# Nanobody mutations against a Paenibacillus AbiEii toxin

The target is the nucleotidyl transferase AbiEii toxin (type IV toxin-antitoxin system) from Paenibacillus.

Target sequence: MSIRGRIEQALASIAQLTAGSGAPWIVGGSAGLMLRGAVLTSEPRDLDLYTDEADVDRLHALLQPFSTDIPVLDETGIYRSRLSHYLIDDVPVELVGGFVVRAHDSCYETQVRSLLLPYAQQVTVGRGGSAPVATVSVVPLAHELWFNVLRDRPDRYELIIEAYCEDEARHKPALEQLESRNQLSAALKAEVRRWIAEQRVGQLI

Starting nanobody, numbered sequentially: QLQLVESGGGLVQAGGSMRLSCAASRNVSNWFMGWHRQAPGKQRELVAKILGTYIYYADSVKGRFTISRDNTKNTVYLQMNSLKVEDTAVYYCAAEVPAFDLYYWGQGTQVTVSS

The two are predicted to dock like this:
């Protein structure tokens, strides 16, 4: 089974384990970028899931048979989260709860239920696997853009801007909502807008 | 800020045993901890890592090396048995949160296996 096939099988299993619970979660990180069609320099071998602080313990209980630890608050560098880990279908899974990034005079908090899920990309996973086929939500490009801008990852946010500009009308509402609901510096927002404009011109030429 | 301090390296004859230790400066019980090694002229490679009940070993060391962790001491151990000359390397302790691309490294400890 391919690395992508293994990731998709694990996601289908997670979807089955959480079915009907109402506990929100969403796929981010390299696996999320792969699922929406980004070409990465290395294939993701693990899953990064986000949820809201209020939902961490419920998700942990649903995934507990596969847990390798318990949810613990961690504050390191620019990041604050409740982290927990699972091994599902031989795929390491990190659950990131109540995620906050503070950098560059800015504060970005993931709002999974109220922001990320309404603007998520839906992806069908688990075709040809043993678990039932499922639809999972992947973080909007706006999340990936700001997460990677705040952590100074031009190798990531340049790829994300390329993808954003391929269908700007589709992705712009999430970006506007994310910016309005967070404390992002005006200078940095202006830079992001400039980078998007530069990419838009480059794609027309 | 996280600091990692390795100990336990040195010279050992082939077929012998050695135990490496790595102490973290704070509680990182929900981080992956592990060992990488770099032989002369080669790239650094993952040897073993552990988080809670999750354990990984590289194929080259399976059955010979055992990783363990004592979270009350913020310490990870690597027990190396049946050592081969090919195990000669600088061994680095690592503590990791892959979701954030967050990696901390120790200074490294030399392990030399003589024939």
């Amino acid at each position: 089974m391919s690395i992508r096939g293994r990731i998709e099988q694990a996601l289908a299993s997670i979807a089955q384990l959480t079915a009907g619970s109402g506990a929100p979660w969403i796929v981010g990180g390299s696996a999320g970028l792969m699922l929406r069609g980004a070409v990465l320099t290395s294939e993701p071998r693990d899953l990064d899931l986000y949820t809201d602080e209020a939902d961490v313990d419920r998700l942990h209980a649903l995934l507990q048979p596969f847990s390798t630890d318990i949810p613990v608050l961690d504050e390191t560098g620019i990041y604050r989260s409740r982290l927990s880990h699972y091994l599902i279908d031989d795929v390491p899974v990190e659950l990131v709860g109540g995620f906050v990034v503070r950098a560059h005079d800015s504060c970005y908090e993931t709002q999974v239920r109220s922001l990320l899920l309404p603007y998520a990309q839906q992806v069908t996973v688990g075709r040809g696997g043993s678990a039932p086929v499922a639809t999972v939500s992947v973080v909007p490009l706006a999340h990936e853009l700001w997460f990677n801008v705040l952590r100074d990852r031009p190798d990531r946010y340049e790829l994300i801007i390329e993808a954003y500009c391929e269908d700007e009308a589709r992705h712009k509402p999430a970006l506007e909502q994310l910016e309005s609901r967070n404390q992002l510096s005006a200078a940095l927002k202006a830079e992001v807008r400039r980078w998007i404009a530069e990419q838009r011109v480059g794609q027309l030429i | 800020q996280l600091q990692l301090v390795e100990s336990g390296g040195g010279l050992v004859q082939a077929g012998g045993s050695m135990r490496l230790s790595c102490a973290a400066s704070r509680n990182v019980s929900n981080w992956f901890m592990g060992w990488h090694r770099q032989a002369p002229g080669k790239q650094r490679e993952l040897v073993a890592k552990i988080l809670g009940t999750y354990i990984y070993y590289a194929d080259s060391v399976k059955g010979r090396f055992t990783i363990s962790r004592d979270n009350t001491k913020n310490t990870v151990y690597l027990q190396m048995n049946s050592l081969k000359v090919e195990d000669t390397a600088v061994y680095y302790c690592a503590a990791e949160v892959p979701a954030f691309d967050l990696y901390y490294w120790g200074q490294g400890t030399q392990v030399t296996v003589s024939s």

All structures and binding outcomes here are computed, and none has been checked by experiment.

Round 1. How does F100Y compare with the starting nanobody in predicted affinity? Result: It outperforms it and becomes the current lead. In CDR3, Phe100 rests against target Tyr79, Leu83, Val96 and Phe99, and its backbone hydrogen-bonds to Arg151. Tyrosine keeps the Tyr79, Phe99 and Arg151 contacts and adds hydrogen bonds to target Asp74 and Ser81, plus a backbone bond to Tyr79. Its hydroxyl probably satisfies polar groups bordering this aromatic patch.

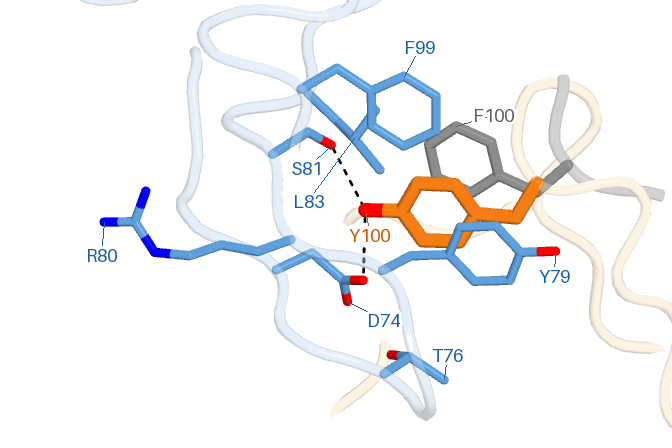
F100Y with target Asp74, Tyr79, Ser81 and Phe99, showing the old side chain in gray, the new in orange and target residues in blue. The close-ups each come from a single predicted structure, whose polar contacts are dashed; the description keeps to bonds found in a majority of the models.

Round 2. P98L: keep or toss? Result: Either. Predicted binding is about the same, so the lead stands. Pro98 in CDR3 only grazes target Asp46, Asp48 and Glu94, whereas leucine lies against Asp46 and Glu94 and bonds to the latter through its backbone. Losses elsewhere, including the salt bridge from binder Asp101 to target Arg151, may offset the gains.

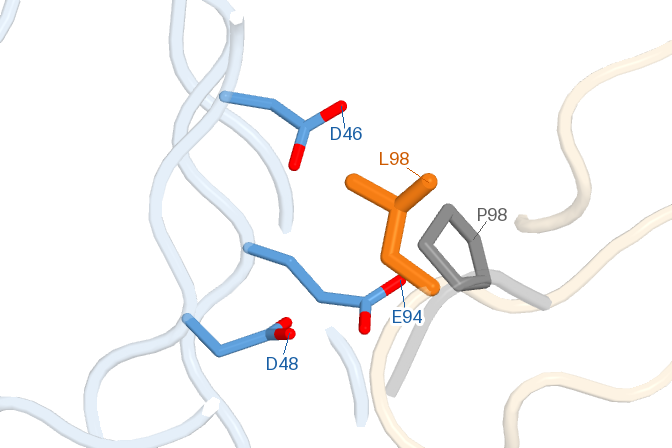
P98L beside target Asp46, Asp48 and Glu94.

Round 3. With R26Q and Y54D, is the nanobody expected to hold on as well as before? Result: No, far less well, and both are dropped. In CDR1, Gln26 loses arginine's hydrogen bond to target Thr76. In CDR2, Asp54 still meets target Thr68 but gives up tyrosine's contacts with Leu87 and Pro92, nonpolar residues ill suited to a carboxylate. Either mutation could be responsible, or both.

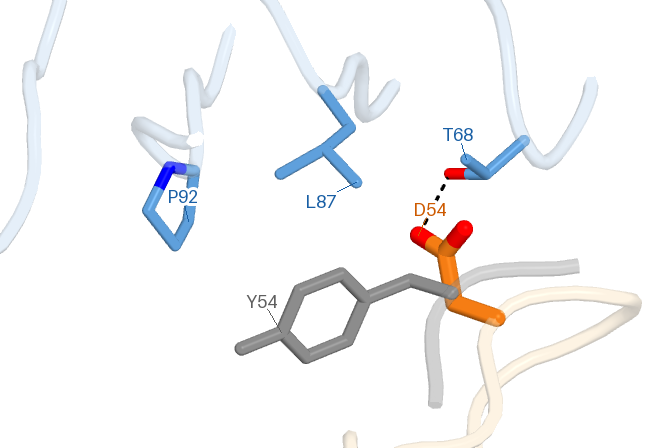
Y54D with target Thr68, Leu87 and Pro92.

Round 4. How does Y104K compare with the current lead? Result: It matches it closely in predicted affinity and is not adopted. Tyr104 in CDR3 just brushes target Thr76, and lysine finds no lasting partner, so this position seems to contribute little.

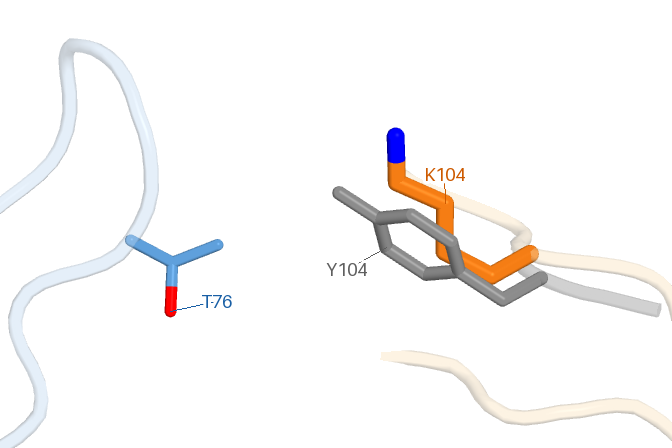
Y104K near target Thr76.

Round 5. Y100A: keep or toss? Result: Toss; predicted binding worsens sharply. The CDR3 tyrosine's hydrogen bonds and aromatic packing vanish, leaving alanine against target Phe147. The nanobody shifts, pairing its Lys49 with target Asp46 but also bringing its Glu96 near that same negative charge. The large ring appears to anchor the pose.

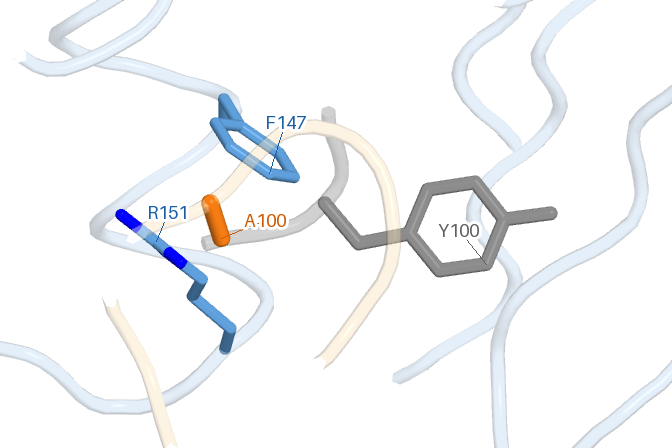
Y100A with target Phe147 and Arg151, the old binder overlaid on the new pose.

Round 6. Does the P98T variant still hold onto the target as well? Result: Yes, about as well in the prediction, and the lead keeps proline. Threonine replaces proline's glancing contacts with a hydrogen bond to target Asp46. As with leucine, closer contact from this CDR3 position brings no clear benefit.

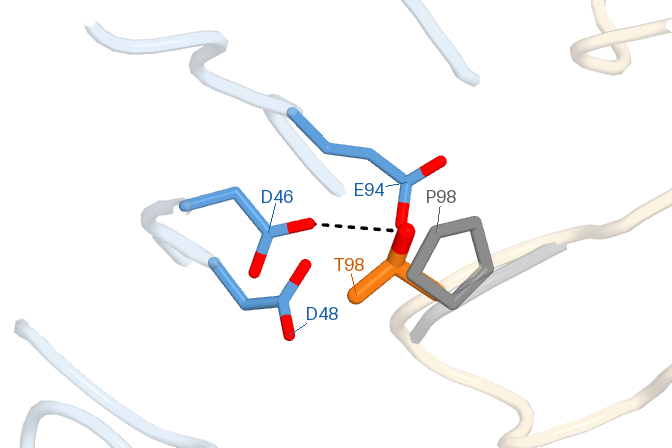
P98T beside target Asp46, Asp48 and Glu94.

Round 7. How does F32Y measure up in predicted affinity? Result: It outperforms the current lead and replaces it. This CDR1 residue sits against target His85 with either ring. Tyrosine adds a polar hydroxyl, but no new bond appears, so the contacts do not explain the gain.

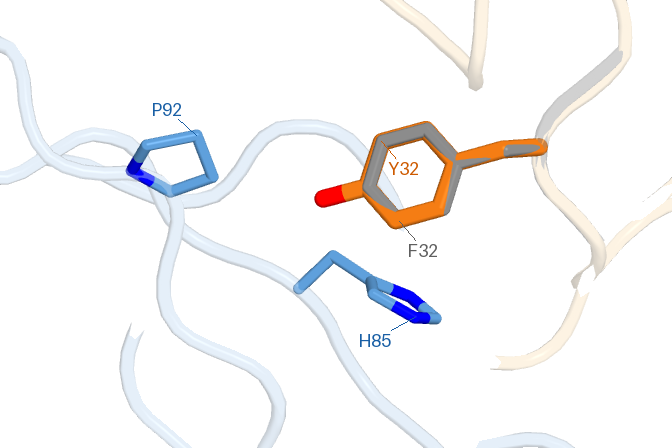
F32Y with target His85 and Pro92.

Round 8. N30D with L102Q: keep or toss? Result: Toss; computed binding is much worse. In CDR1, Asp30 retains asparagine's contact with target Val72 but puts a negative charge near Asp69. In CDR3, Leu102 leans on target Thr76 and Tyr79, while glutamine only skims Tyr79. Binder Tyr32 also loses target His85, and binder Thr53 and Tyr54 lose target Thr68. Charge repulsion and lost nonpolar packing are both plausible causes, and this round cannot separate them.

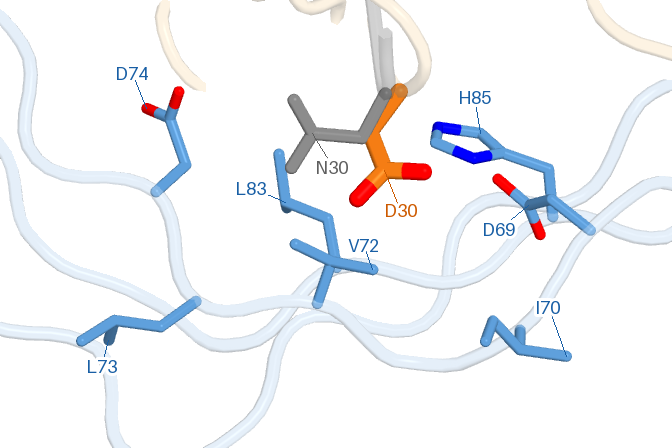
N30D among target Asp69, Val72, Asp74 and His85.

Round 9. Does a variant with G52T and A99W hold on as well as the current lead? Result: No, its predicted hold is far weaker, and it is discarded. Beforehand, Gly52 in CDR2 scarcely reaches target Thr68, and Ala99 in CDR3 touches target Glu94 and bonds to it through the backbone. Afterward, the nanobody cannot be placed reliably. Crowding by either larger side chain is possible, but there are no trustworthy contacts to confirm it.

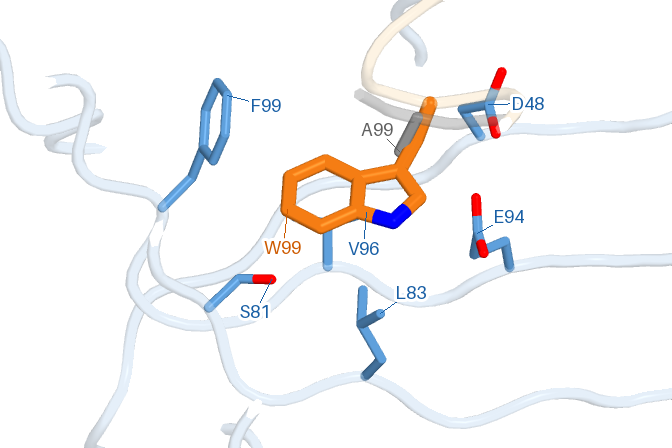
A99W with target Asp48, Glu94, Val96 and Phe99.

Round 10. Where does L51V stand against the current lead? Result: The two match closely in predicted affinity, so the lead is unchanged. The shorter valine preserves this CDR2 position's contact with target His85 and adds a backbone hydrogen bond to Thr68. Either aliphatic side chain seems adequate.

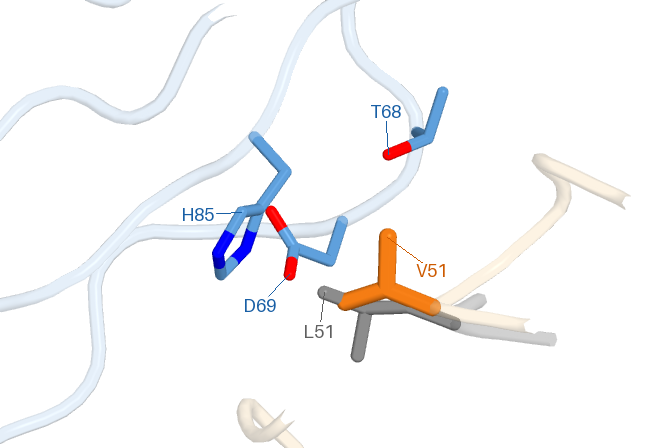
L51V with target Thr68, Asp69 and His85.

Round 11. L51V together with Y103T: keep or toss? Result: Keep; predicted binding improves, and both join the lead. Binder position 51 still meets target His85, and CDR3 position 103 has no stable target contact before or after. Binder Val97 and Pro98 gain contacts with target Leu83 and Glu94 respectively, while binder Leu102 loses target Thr76. Since L51V alone is neutral, the benefit likely comes from Y103T or the combination, perhaps through how CDR3 settles.

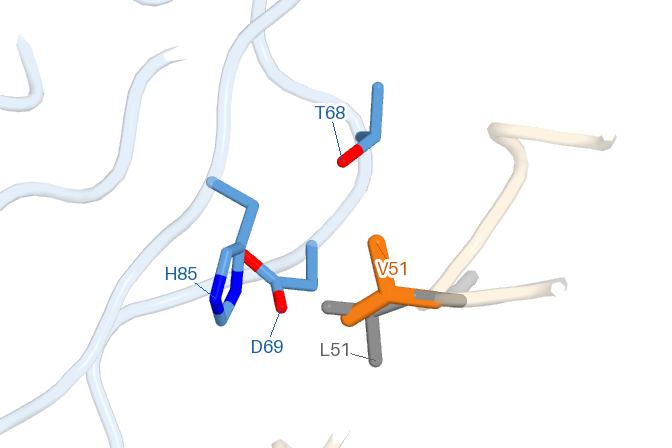
L51V in the double mutant, near target Thr68, Asp69 and His85.

Round 12. Is the V97T variant expected to hold on as well as before? Result: No, less well, so valine stays. Val97 in CDR3 nestles against target Leu83, whereas the similarly sized threonine hydrogen-bonds to target Glu94 instead. Although other contacts appear elsewhere, the new bond probably fails to repay the lost hydrophobic packing.

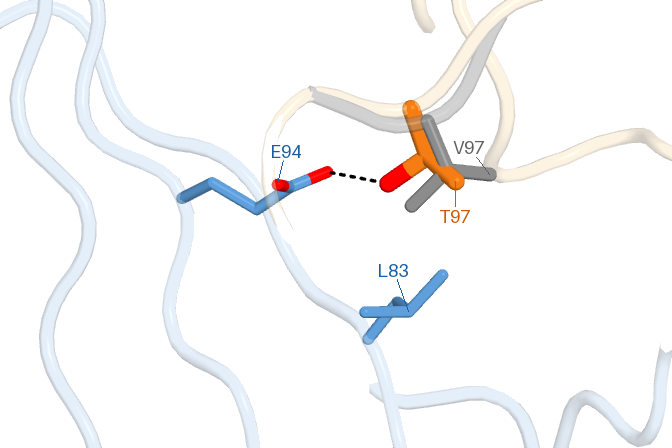
V97T with target Leu83 and Glu94.

Round 13. How does A99Y compare in modelled affinity? Result: It falls far short of the current lead and is set aside. Tyrosine keeps alanine's backbone bond to target Glu94, presses against target residues including Asp48, Val96, Phe99 and Phe147, and hydrogen-bonds to Tyr50 and His143. However, binder Tyr100 loses its bond to target Asp74, and binder Tyr54 and Pro98 lose target Pro92 and Glu94. The extra bulk may displace more valuable interactions.

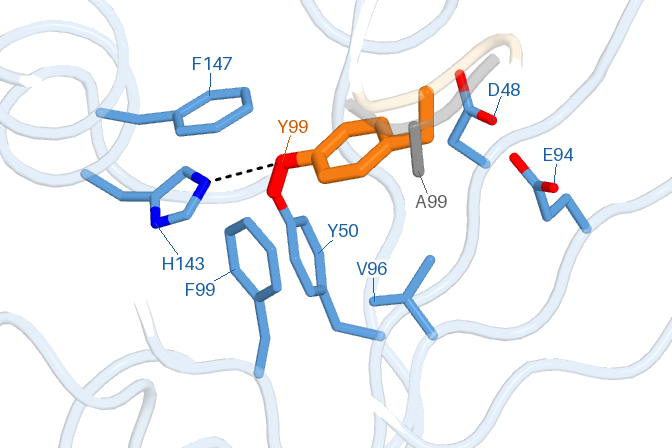
A99Y among target Asp48, Tyr50, Glu94, His143 and Phe147.

Round 14. D101S: keep or toss? Result: Either. Predicted binding hardly changes, and the lead retains aspartate. Asp101 in CDR3 forms salt bridges with target Arg151, Arg153 and Arg156, while serine only hydrogen-bonds to Arg151. The bridges may be worth little overall because charged groups must shed water to pair.

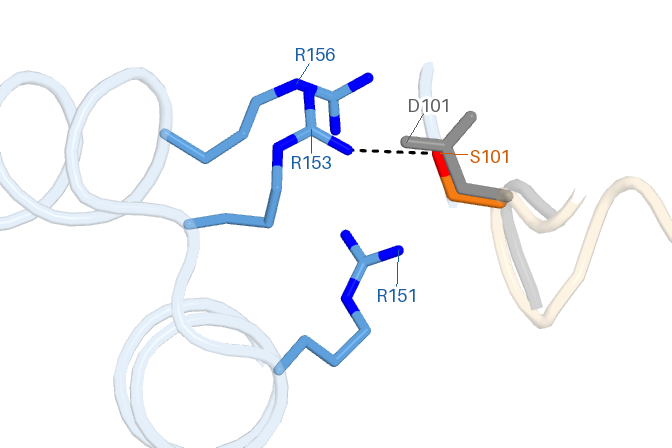
D101S facing target Arg151, Arg153 and Arg156.

Round 15. Does the N30I variant hold on as well as the current lead? Result: Yes, its predicted hold is similar, and asparagine stays. Asn30 in CDR1 touches target Val72 and hydrogen-bonds to the backbone of Ile70 and Leu83. Isoleucine trades those bonds for broader packing across target Asp69, Val72, Asp74, Leu83 and His85, apparently an even exchange.

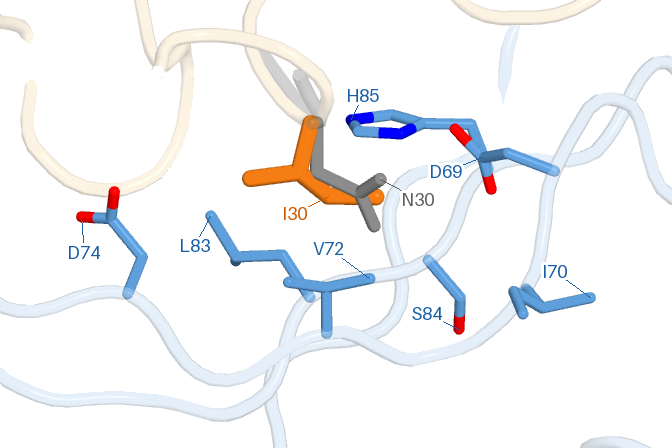
N30I with target Asp69, Ile70, Val72, Leu83 and His85.

The best design overall is the lead from round 11, carrying F32Y, L51V, F100Y and Y103T. Its predicted binding is far better than the starting nanobody's, and its interface is modelled with confidence.

Final sequence: QLQLVESGGGLVQAGGSMRLSCAASRNVSNWYMGWHRQAPGKQRELVAKIVGTYIYYADSVKGRFTISRDNTKNTVYLQMNSLKVEDTAVYYCAAEVPAYDLTYWGQGTQVTVSS

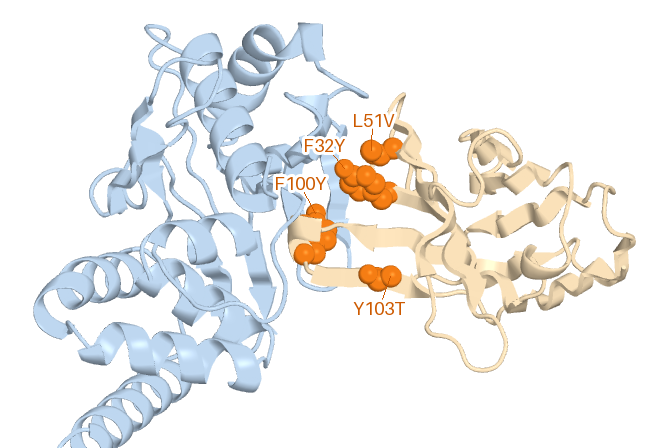
The final complex, with the target in pale blue, the binder in pale orange and side chains that differ from the start as orange spheres.

What does this target want from a binder? The predictions favor a tyrosine anchor at binder position 100, with its ring against target Tyr79 and Phe99 and hydrogen bonds to Asp74 and Ser81. Nearby, they favor nonpolar valine at 97 against target Leu83 and small alanine at 99, its backbone bonded to target Glu94. Beside target His85, they prefer tyrosine to phenylalanine at binder position 32 and accept leucine or valine at 51. Threonine at 103 is favored alongside Val51.

Binder Arg26, Tyr54 and Leu102 look worth preserving, though the evidence comes only from paired mutations. Binder Trp31 and Thr53 hydrogen-bond to target Asp74 and Thr68 but are untested. Binder positions 98, 101 and 104 tolerate the replacements tried, and 30 accepts asparagine or isoleucine.

The predictions argue against removing the binder's ring at 100, adding a bulky ring at 99 or making 97 polar, and less certainly against negative charge at 30 or 54. Extra contacts alone are a poor guide to predicted affinity here, especially when they come at the expense of the anchor.